Substitutions in a minibinder against ACR (COG1399) from Bacillota

Target, ACR (COG1399): MLVHLSDIVSQEGKCLKTEIPLALETIVAVGDTYKVVEQKPLQLMIVNTGDKVLELKGRTDVVVRIPCSRCLEAVDWKFSLEIERKLDMKQSEEDRIKNLDESDYITGMDLDGDRLVCDEILIQWPLKVLCKEDCKGICSKCGQNLNHGECDCEKGSLDPRMAAISDIFSKFKEV

Starting binder: NSPPDRPRERRRMRMIEEHKRMKAPVKMAIDILRNSDGPITAGWYMALSEYLFQHELLQLKINLLERQ

Modelled complex:
Amino acid sequence: MLVHLSDIVSQEGKCLKTEIPLALETIVAVGDTYKVVEQKPLQLMIVNTGDKVLELKGRTDVVVRIPCSRCLEAVDWKFSLEIERKLDMKQSEEDRIKNLDESDYITGMDLDGDRLVCDEILIQWPLKVLCKEDCKGICSKCGQNLNHGECDCEKGSLDPRMAAISDIFSKFKEV
Amino acid sequence: NSPPDRPRERRRMRMIEEHKRMKAPVKMAIDILRNSDGPITAGWYMALSEYLFQHELLQLKINLLERQ
Repeated sequence: MLVHLSDIVSQEGKCLKTEIPLALETIVAVGDTYKVVEQKPLQLMIVNTGDKVLELKGRTDVVVRIPCSRCLEAVDWKFSLEIERKLDMKQSEEDRIKNLDESDYITGMDLDGDRLVCDEILIQWPLKVLCKEDCKGICSKCGQNLNHGECDCEKGSLDPRMAAISDIFSKFKEV
Repeated sequence: NSPPDRPRERRRMRMIEEHKRMKAPVKMAIDILRNSDGPITAGWYMALSEYLFQHELLQLKINLLERQ
């Protein structure tokens, strides 16, 4: 959904408050596609603070289905988004051309609400998602979800490559 | 002389440093896999995929924050 900025850019001191529906179906993050299972309208406030500078505040909740990092069970992850941006609408033509791909949610005088929210979701995307704090994960050999039962694999049997990788990451954490 | 938005800038700097710290471990993990004749087990796949995902996600976040 687009918000036209022409009127507010020309009116110093003006505040625009609006609610826009989101039409997000999926989020693409790090080469994978994730389903949006719930989303609220974007509550948006834009203030012209003078000299063609706009302050933007947005709020919404979006739920995305993300697999658990340990057991791969689907988790409905809630993003409670509070978005703040400062937009300088006087930027030179050269600066705008350089940054066109970097400001995907603004094109000319139009603000794209879906793109603004998507960018914020990616900024806040969790490094790790767990279905529960004490998730048992999967068996390293057979892939059995250990939250649902035990497998027949021998205890204490370690893949030497897993031990080497774990040691590598532990060593570099301290730097 | 105050930096604007100090909490956000500190968050960005922490992401950059963490991303830099992960480059060498990610490369070493890949090299271990390449030099290995053993099968790819579920645990191996999960661990390597997790580290690669986190490294790339940090880069994506850094890029997005720089463009704002």

All structures and outcomes here are computed, with a prediction rather than an assay deciding each call.

(1) For p.Pro25Leu/Glu56Phe/Arg67Thr, predicted binding is greatly weakened relative to the running best, the starting binder. Originally, binder Pro25 in helix 1 rests against target Ile168, Phe169 and Phe172, while Glu56 and Arg67 in helix 2 touch target Val30 and Glu102, respectively. The mutant cannot be placed reliably. Leucine may be too bulky at position 25, but its effect is not isolated.

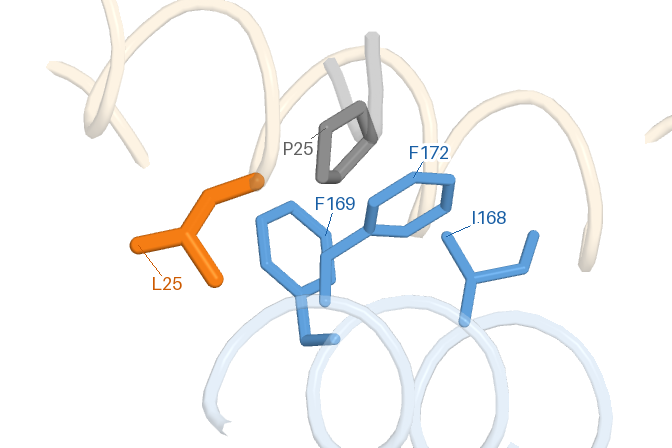
Binder p.Pro25Leu is overlaid on the earlier pose, old side chain gray and new orange, with target Ile168, Phe169 and Phe172 in blue. These views use one predicted model apiece and draw its polar contacts as dashes; the description keeps to bonds found in a majority of the models.

(2) When p.Ala29Asp/Leu65Val/Gln68Tyr is modeled, the complex is strongly destabilized. In the running best, binder Ala29 meets target Ile165, Leu65 meets target Ile123, and Gln68 hydrogen-bonds to target Arg85. No dependable new arrangement emerges; forcing a carboxylate against nonpolar Ile165 is one plausible cost.

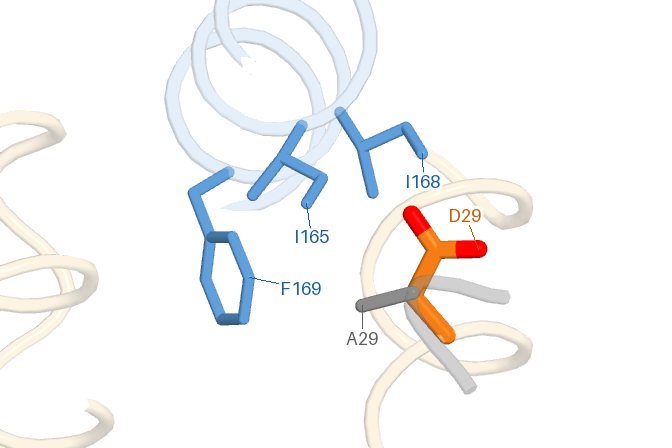
Binder p.Ala29Asp is overlaid on the earlier pose beside target Ile165, Ile168 and Phe169.

(3) The p.Arg21Lys/Ala42Gly/Leu58Phe mutant is predicted to perform far worse than the running best. Beforehand, binder Arg21 grazes target Phe172, Ala42 shares a backbone hydrogen bond with target Ser140, and Leu58 contacts target Leu127. The new contacts are uncertain, although glycine could loosen the start of helix 2 and phenylalanine could crowd Leu127.

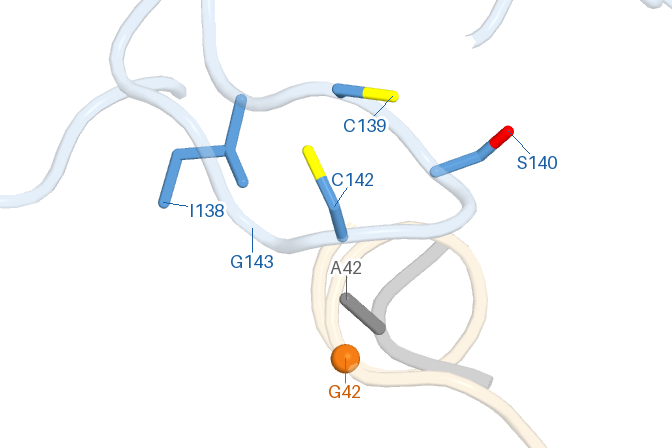
Binder p.Ala42Gly is shown with target Ile138, Cys139 and Ser140.

(4) Predicted affinity following p.Glu50Arg/Leu57Phe/Gln68Lys is much lower, and the binding mode is unresolved. Binder Glu50 had paired with target Lys128 and Gln68 with target Arg85, so both replacements would bring positive charges together. Phenylalanine may also fit poorly where binder Leu57 nestles among target Val30, Trp125 and Leu127.

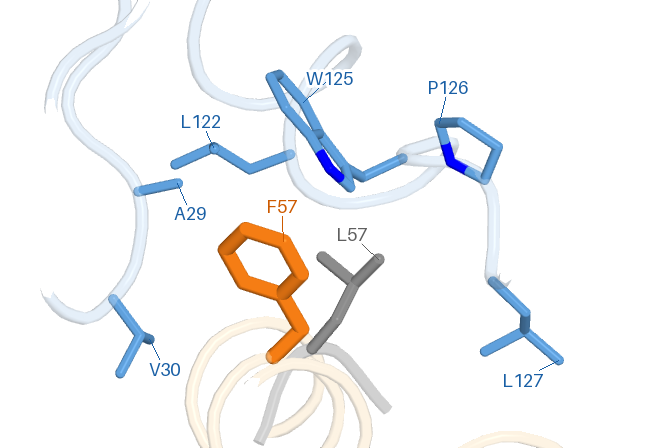
Binder p.Leu57Phe is shown with target Val30, Trp125 and Leu127.

(5) With p.Ile40Ala/Gln54Trp/Lys61Val, modeled association seems to deteriorate sharply, leaving no trustworthy pose. Binder Ile40 had only brushed target Arg161, but Gln54 had hydrogen-bonded to the target backbone at Leu127, and Lys61 at Ile123 and Trp125. Valine's side chain cannot make such bonds, and tryptophan probably lacks the geometry.

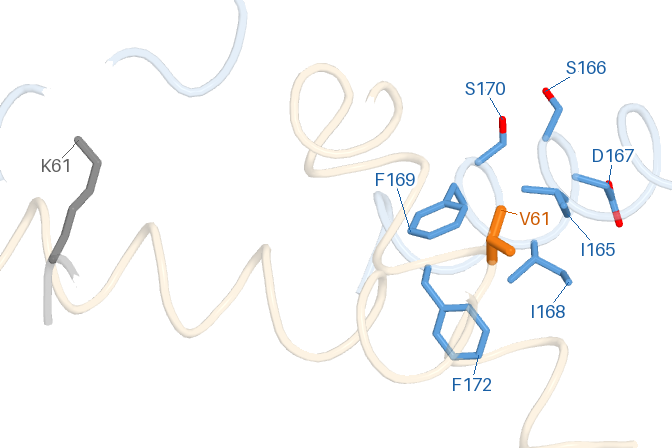
Binder p.Lys61Val is overlaid on the earlier pose, with target Ile165, Phe169 and Phe172 drawn.

(6) For p.Glu50Asp/Leu64Met/Arg67Lys, computed binding is weakened relative to the running best. Binder Asp50, apparently too short, loses the salt bridge to target Lys128 and only skims target Ser69. Binder Met64 adds target Asp119 to the existing Leu122 and Ile123 contacts, while binder Lys67 scarcely reaches target Glu102. Binder Gln54 also loses its hydrogen bond, and Leu60 leaves target Leu122.

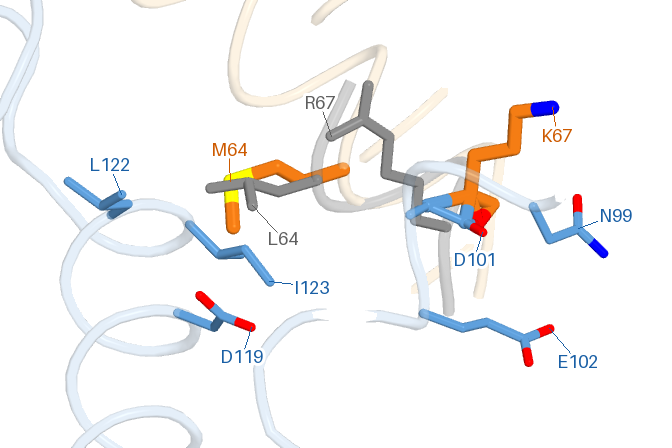
Binder p.Leu64Met/Arg67Lys is shown with target Glu102, Asp119, Leu122 and Ile123.

(7) When p.Ile40Gly/Leu57Ile/Leu58Phe is modeled, the complex is severely destabilized and its geometry becomes uncertain. Both binder leucines had lain against target Leu127. Their replacements remain hydrophobic, suggesting that shape matters here, though glycine might instead unsettle the binder loop near target Arg161.

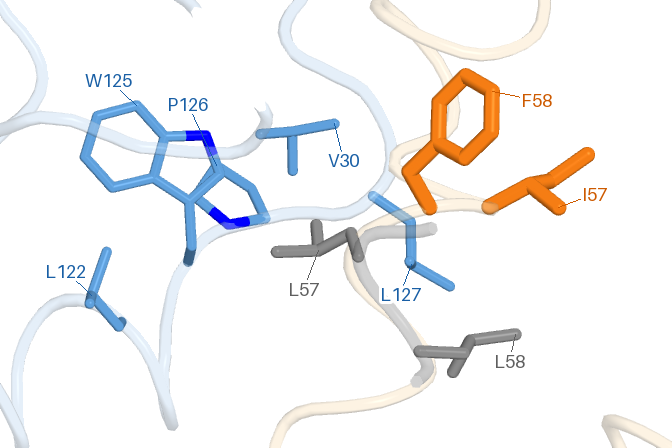
Binder p.Leu57Ile/Leu58Phe is overlaid on the earlier pose beside target Val30, Trp125 and Leu127.

(8) The p.Met28Pro/Leu57Tyr/Leu64Trp mutant performs far worse than the running best in the prediction, with no credible placement. Proline may disrupt helix 1 where binder Met28 had touched target Ile168. The aromatic rings may overfill the leucine sites beside target Trp125 (binder position 57) and target Leu122 and Ile123 (position 64).

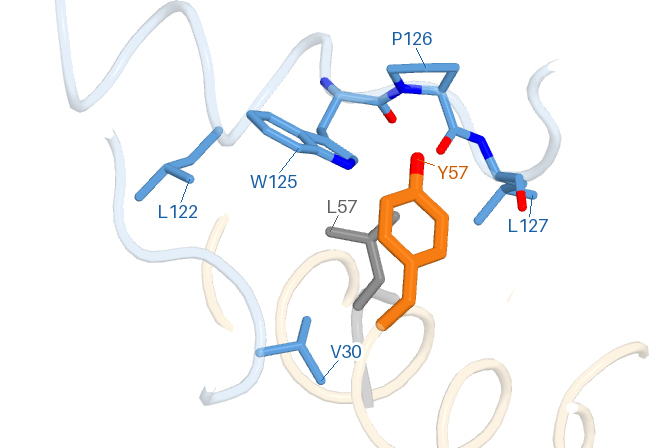
Binder p.Leu57Tyr is overlaid on the earlier pose beside target Val30, Trp125 and Leu127.

(9) Predicted affinity following p.Pro4Ala/Pro25Ala/Trp44Ile turns out higher, and this mutant becomes the running best. Binder position 4 has no stable contact either way. Ala25 keeps target Phe169, and Ile44 keeps target Arg161 and Met162 but releases Ile165. Binder Ile32 and Leu33 gain target Ala164 and Ile165, respectively, while some other packing is lost. Smaller side chains may let the helices settle more favorably, but no single substitution can be credited.

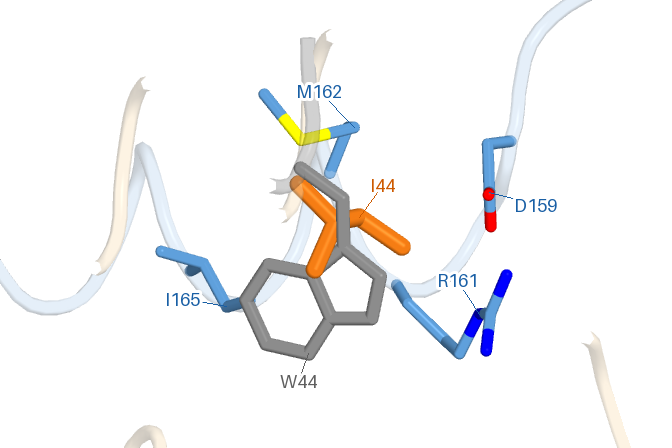
Binder p.Trp44Ile is shown with target Arg161, Met162 and Ile165.

(10) With p.Arg21Phe/Met46Val/Gln54Leu, modeled association seems to deteriorate. Binder Phe21 keeps target Phe172 and adds Lys171, whereas the shorter Val46 keeps target Ile138 but loses Leu72. Binder Leu54 still touches target Leu127 but cannot hydrogen-bond to its backbone. These losses may outweigh the added packing.

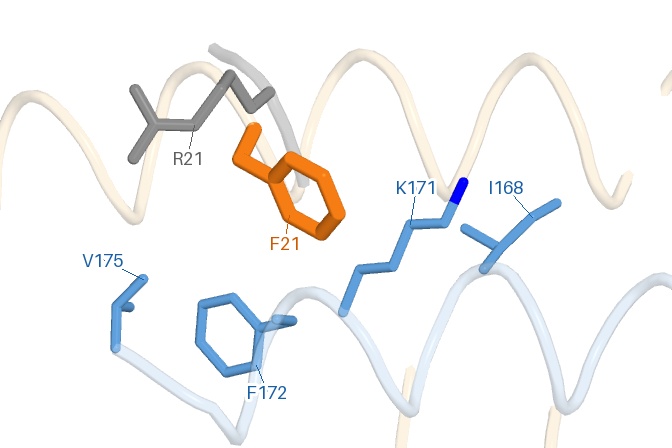
Binder p.Arg21Phe is shown with target Lys171 and Phe172.

(11) For p.Arg14Ser/Met22Ser/Ile32Val, predicted binding is greatly improved, and all three substitutions are carried forward. Neither serine holds a target contact, although binder Met22 had touched target Phe169 and Phe172. Binder Val32 retains target Arg161 and trades Ala164 and Ile168 for Ile165. Elsewhere, binder Asp5 gains a salt bridge to target Lys86, despite approaching the like-charged target Glu55. The benefit may therefore be partly indirect, through a repositioned helix 1.

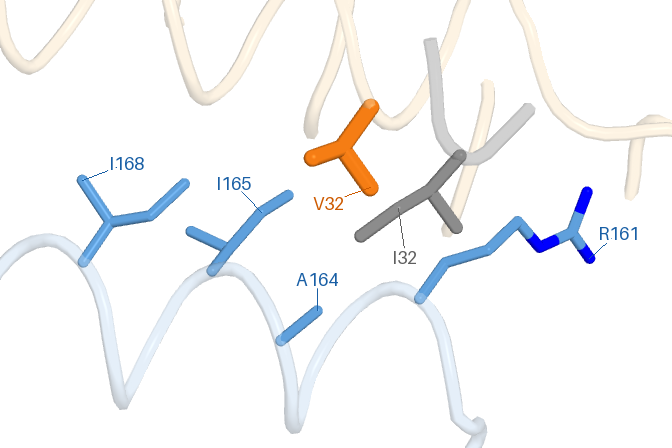
Binder p.Ile32Val is shown with target Arg161, Ala164, Ile165 and Ile168.

(12) When p.Asp5Ser/Ser22Met/Val26Ala is modeled, the complex is strongly destabilized. Binder Ser5 loses the bridge to target Lys86, Ala26 falls short of target Phe169, and the restored Met22 finds no lasting partner. A bridge from binder Arg11 to target Glu84 also disappears, so helix 1 appears to lose both charged and nonpolar anchors.

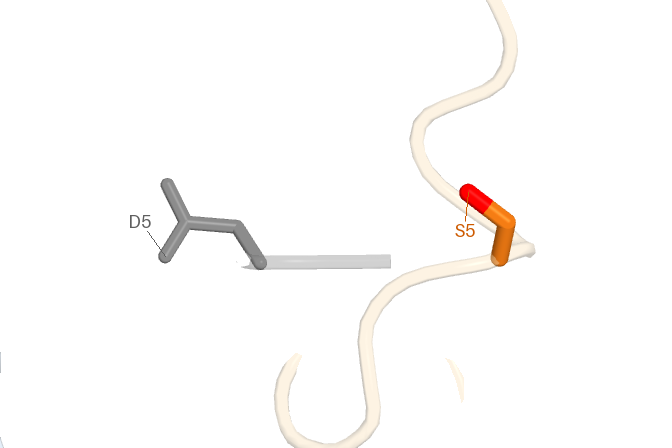
Binder p.Asp5Ser is shown with the old binder overlaid on the new pose and no target residue near enough to draw.

(13) The p.Ile44Arg/Lys61Tyr/Arg67Asn mutant is predicted to perform far worse than the running best, and its contacts cannot be assigned. Arginine at binder position 44 would replace nonpolar packing with a positive charge beside target Arg161. Tyrosine is unlikely to reproduce the bonds from binder Lys61 to the target backbone. Binder Arg67 had made only glancing contacts.

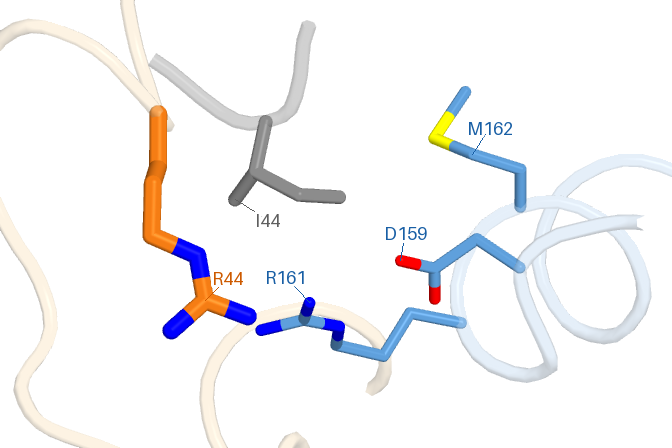
Binder p.Ile44Arg is overlaid on the earlier pose beside target Asp159, Arg161 and Met162.

(14) Computed affinity following p.Asp5Leu/Val32Trp/Phe53Met is much lower, without a well-defined complex. Binder Leu5 cannot form the bridge to target Lys86, and Trp32 may crowd target Arg161 and Ile165. Methionine also lacks the flat ring that binder Phe53 presents to target Val30 and Trp125.

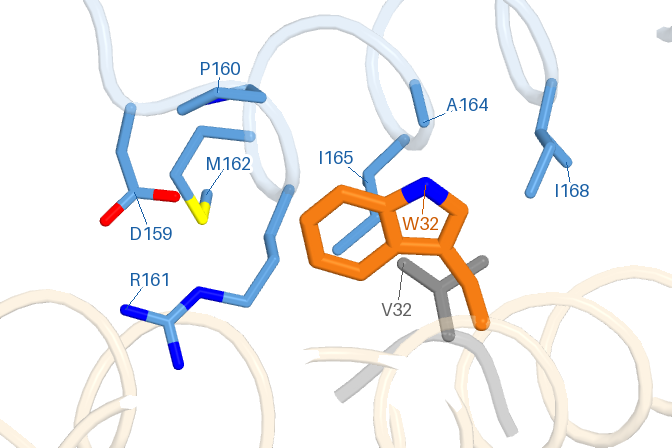
Binder p.Val32Trp is overlaid on the earlier pose beside target Arg161, Ala164 and Ile165.

(15) With p.Ala24Glu/Lys27Ser/Phe53Trp, modeled association seems to hold, and the running best is retained. Binder Glu24 newly touches target Phe172, position 27 stays out of contact, and Trp53 adds target Leu127 to Val30 and Trp125. A larger aromatic thus appears tolerated at position 53, though the extra contacts bring no evident net gain.

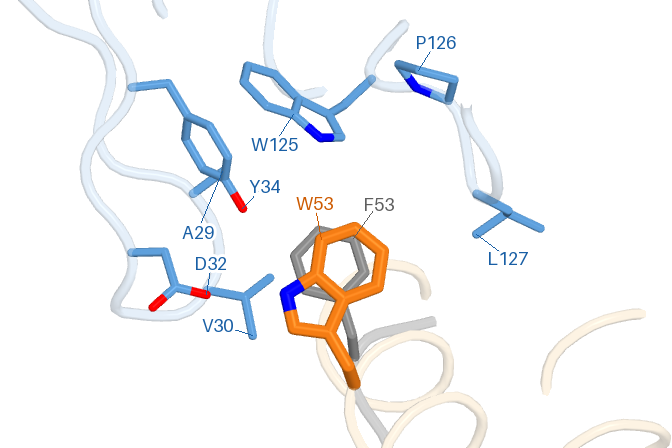
Binder p.Phe53Trp is shown with target Val30, Trp125 and Leu127.

(16) For p.Arg8Gln/Val32Phe/Gln68Glu, predicted binding is greatly weakened. Binder Gln8 gains a hydrogen bond to the backbone of target Glu84, and Glu68 a salt bridge to target Arg85. However, binder Phe32 exchanges target Ile165 for Ala164, and binder Asp5 separates from target Lys86. The bulky ring may displace helix 1 at a cost the new polar bonds cannot repay.

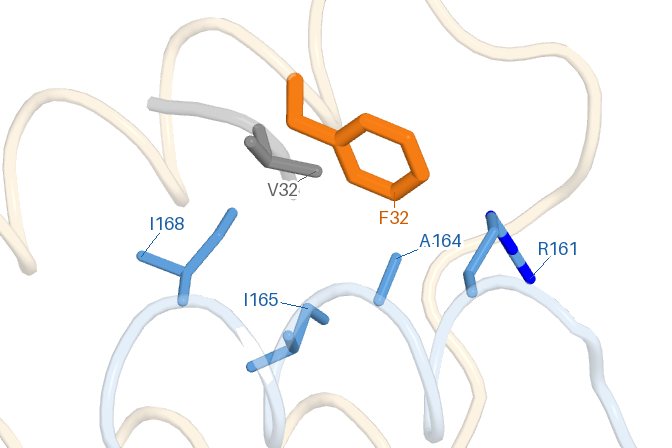
Binder p.Val32Phe is shown near target Arg161, Ala164 and Ile165, with the old binder overlaid on the new pose.

(17) When p.Ala24Trp/Ala29Val/Glu50Met is modeled, the complex is destabilized. Binder Trp24, like alanine, has no stable partner, and Val29 keeps target Ile165 but loses Phe169. Binder Met50 forfeits the bridge to target Lys128, and Asp5 again parts from target Lys86. The missing charge pairs plausibly contribute to the decline.

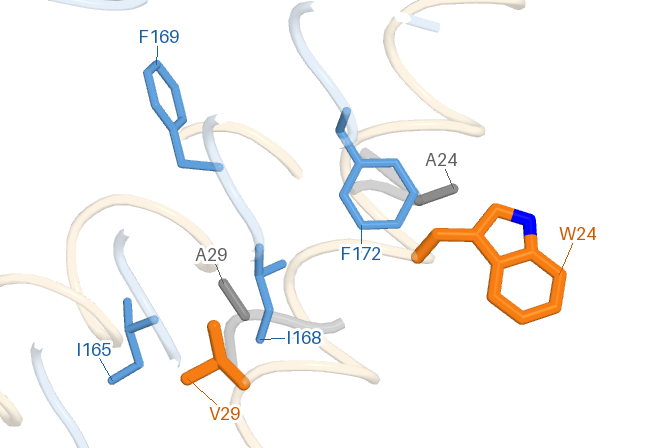
Binder p.Ala24Trp/Ala29Val is shown with target Ile165, Phe169 and Phe172.

The best design overall is mutant 11, which carries p.Pro4Ala/Arg14Ser/Met22Ser/Pro25Ala/Ile32Val/Trp44Ile. Its interface is modeled with confidence, and its predicted binding is far better than that of the starting binder.

Final binder: NSPADRPRERRRMSMIEEHKRSKAAVKMAIDVLRNSDGPITAGIYMALSEYLFQHELLQLKINLLERQ

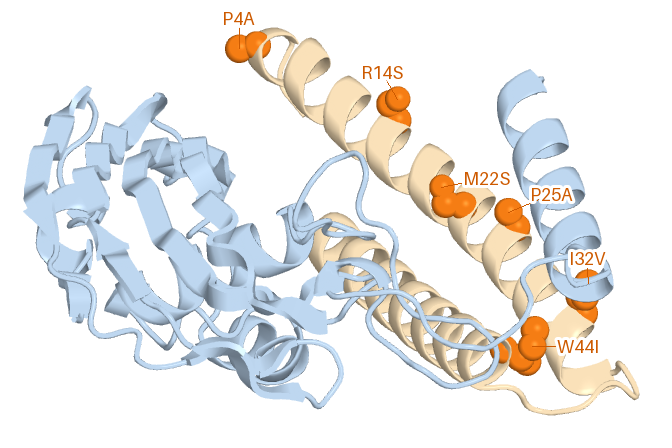
The final complex shows the target in pale blue and the binder in pale orange, with side chains that differ from the start as orange spheres.

Against the target helix spanning Arg161 to Phe172, the predictions favor compact nonpolar binder residues: Ala25, Val26, Ala29, Val32 and Ile44. Along helix 2, they favor an aromatic at position 53 and leucines at 57, 58, 60, 64 and 65, covering target Val30, Leu122, Ile123, Trp125 and Leu127.

The favored polar anchors are salt bridges from binder Asp5, Arg11 and Glu50 to target Lys86, Glu84 and Lys128, respectively. Binder Gln54 and Lys61 add hydrogen bonds to the target backbone, and the backbone of binder Ala42 and Gly43 engages target Ser140.

The predictions disfavor bulky residues at binder positions 25 and 32, charges at 29 and 44, reshaping Leu57 or Leu58, introducing glycine or proline into the helices, and sacrificing polar anchors for extra packing. Because every mutant combines substitutions, these preferences for individual positions remain inferences.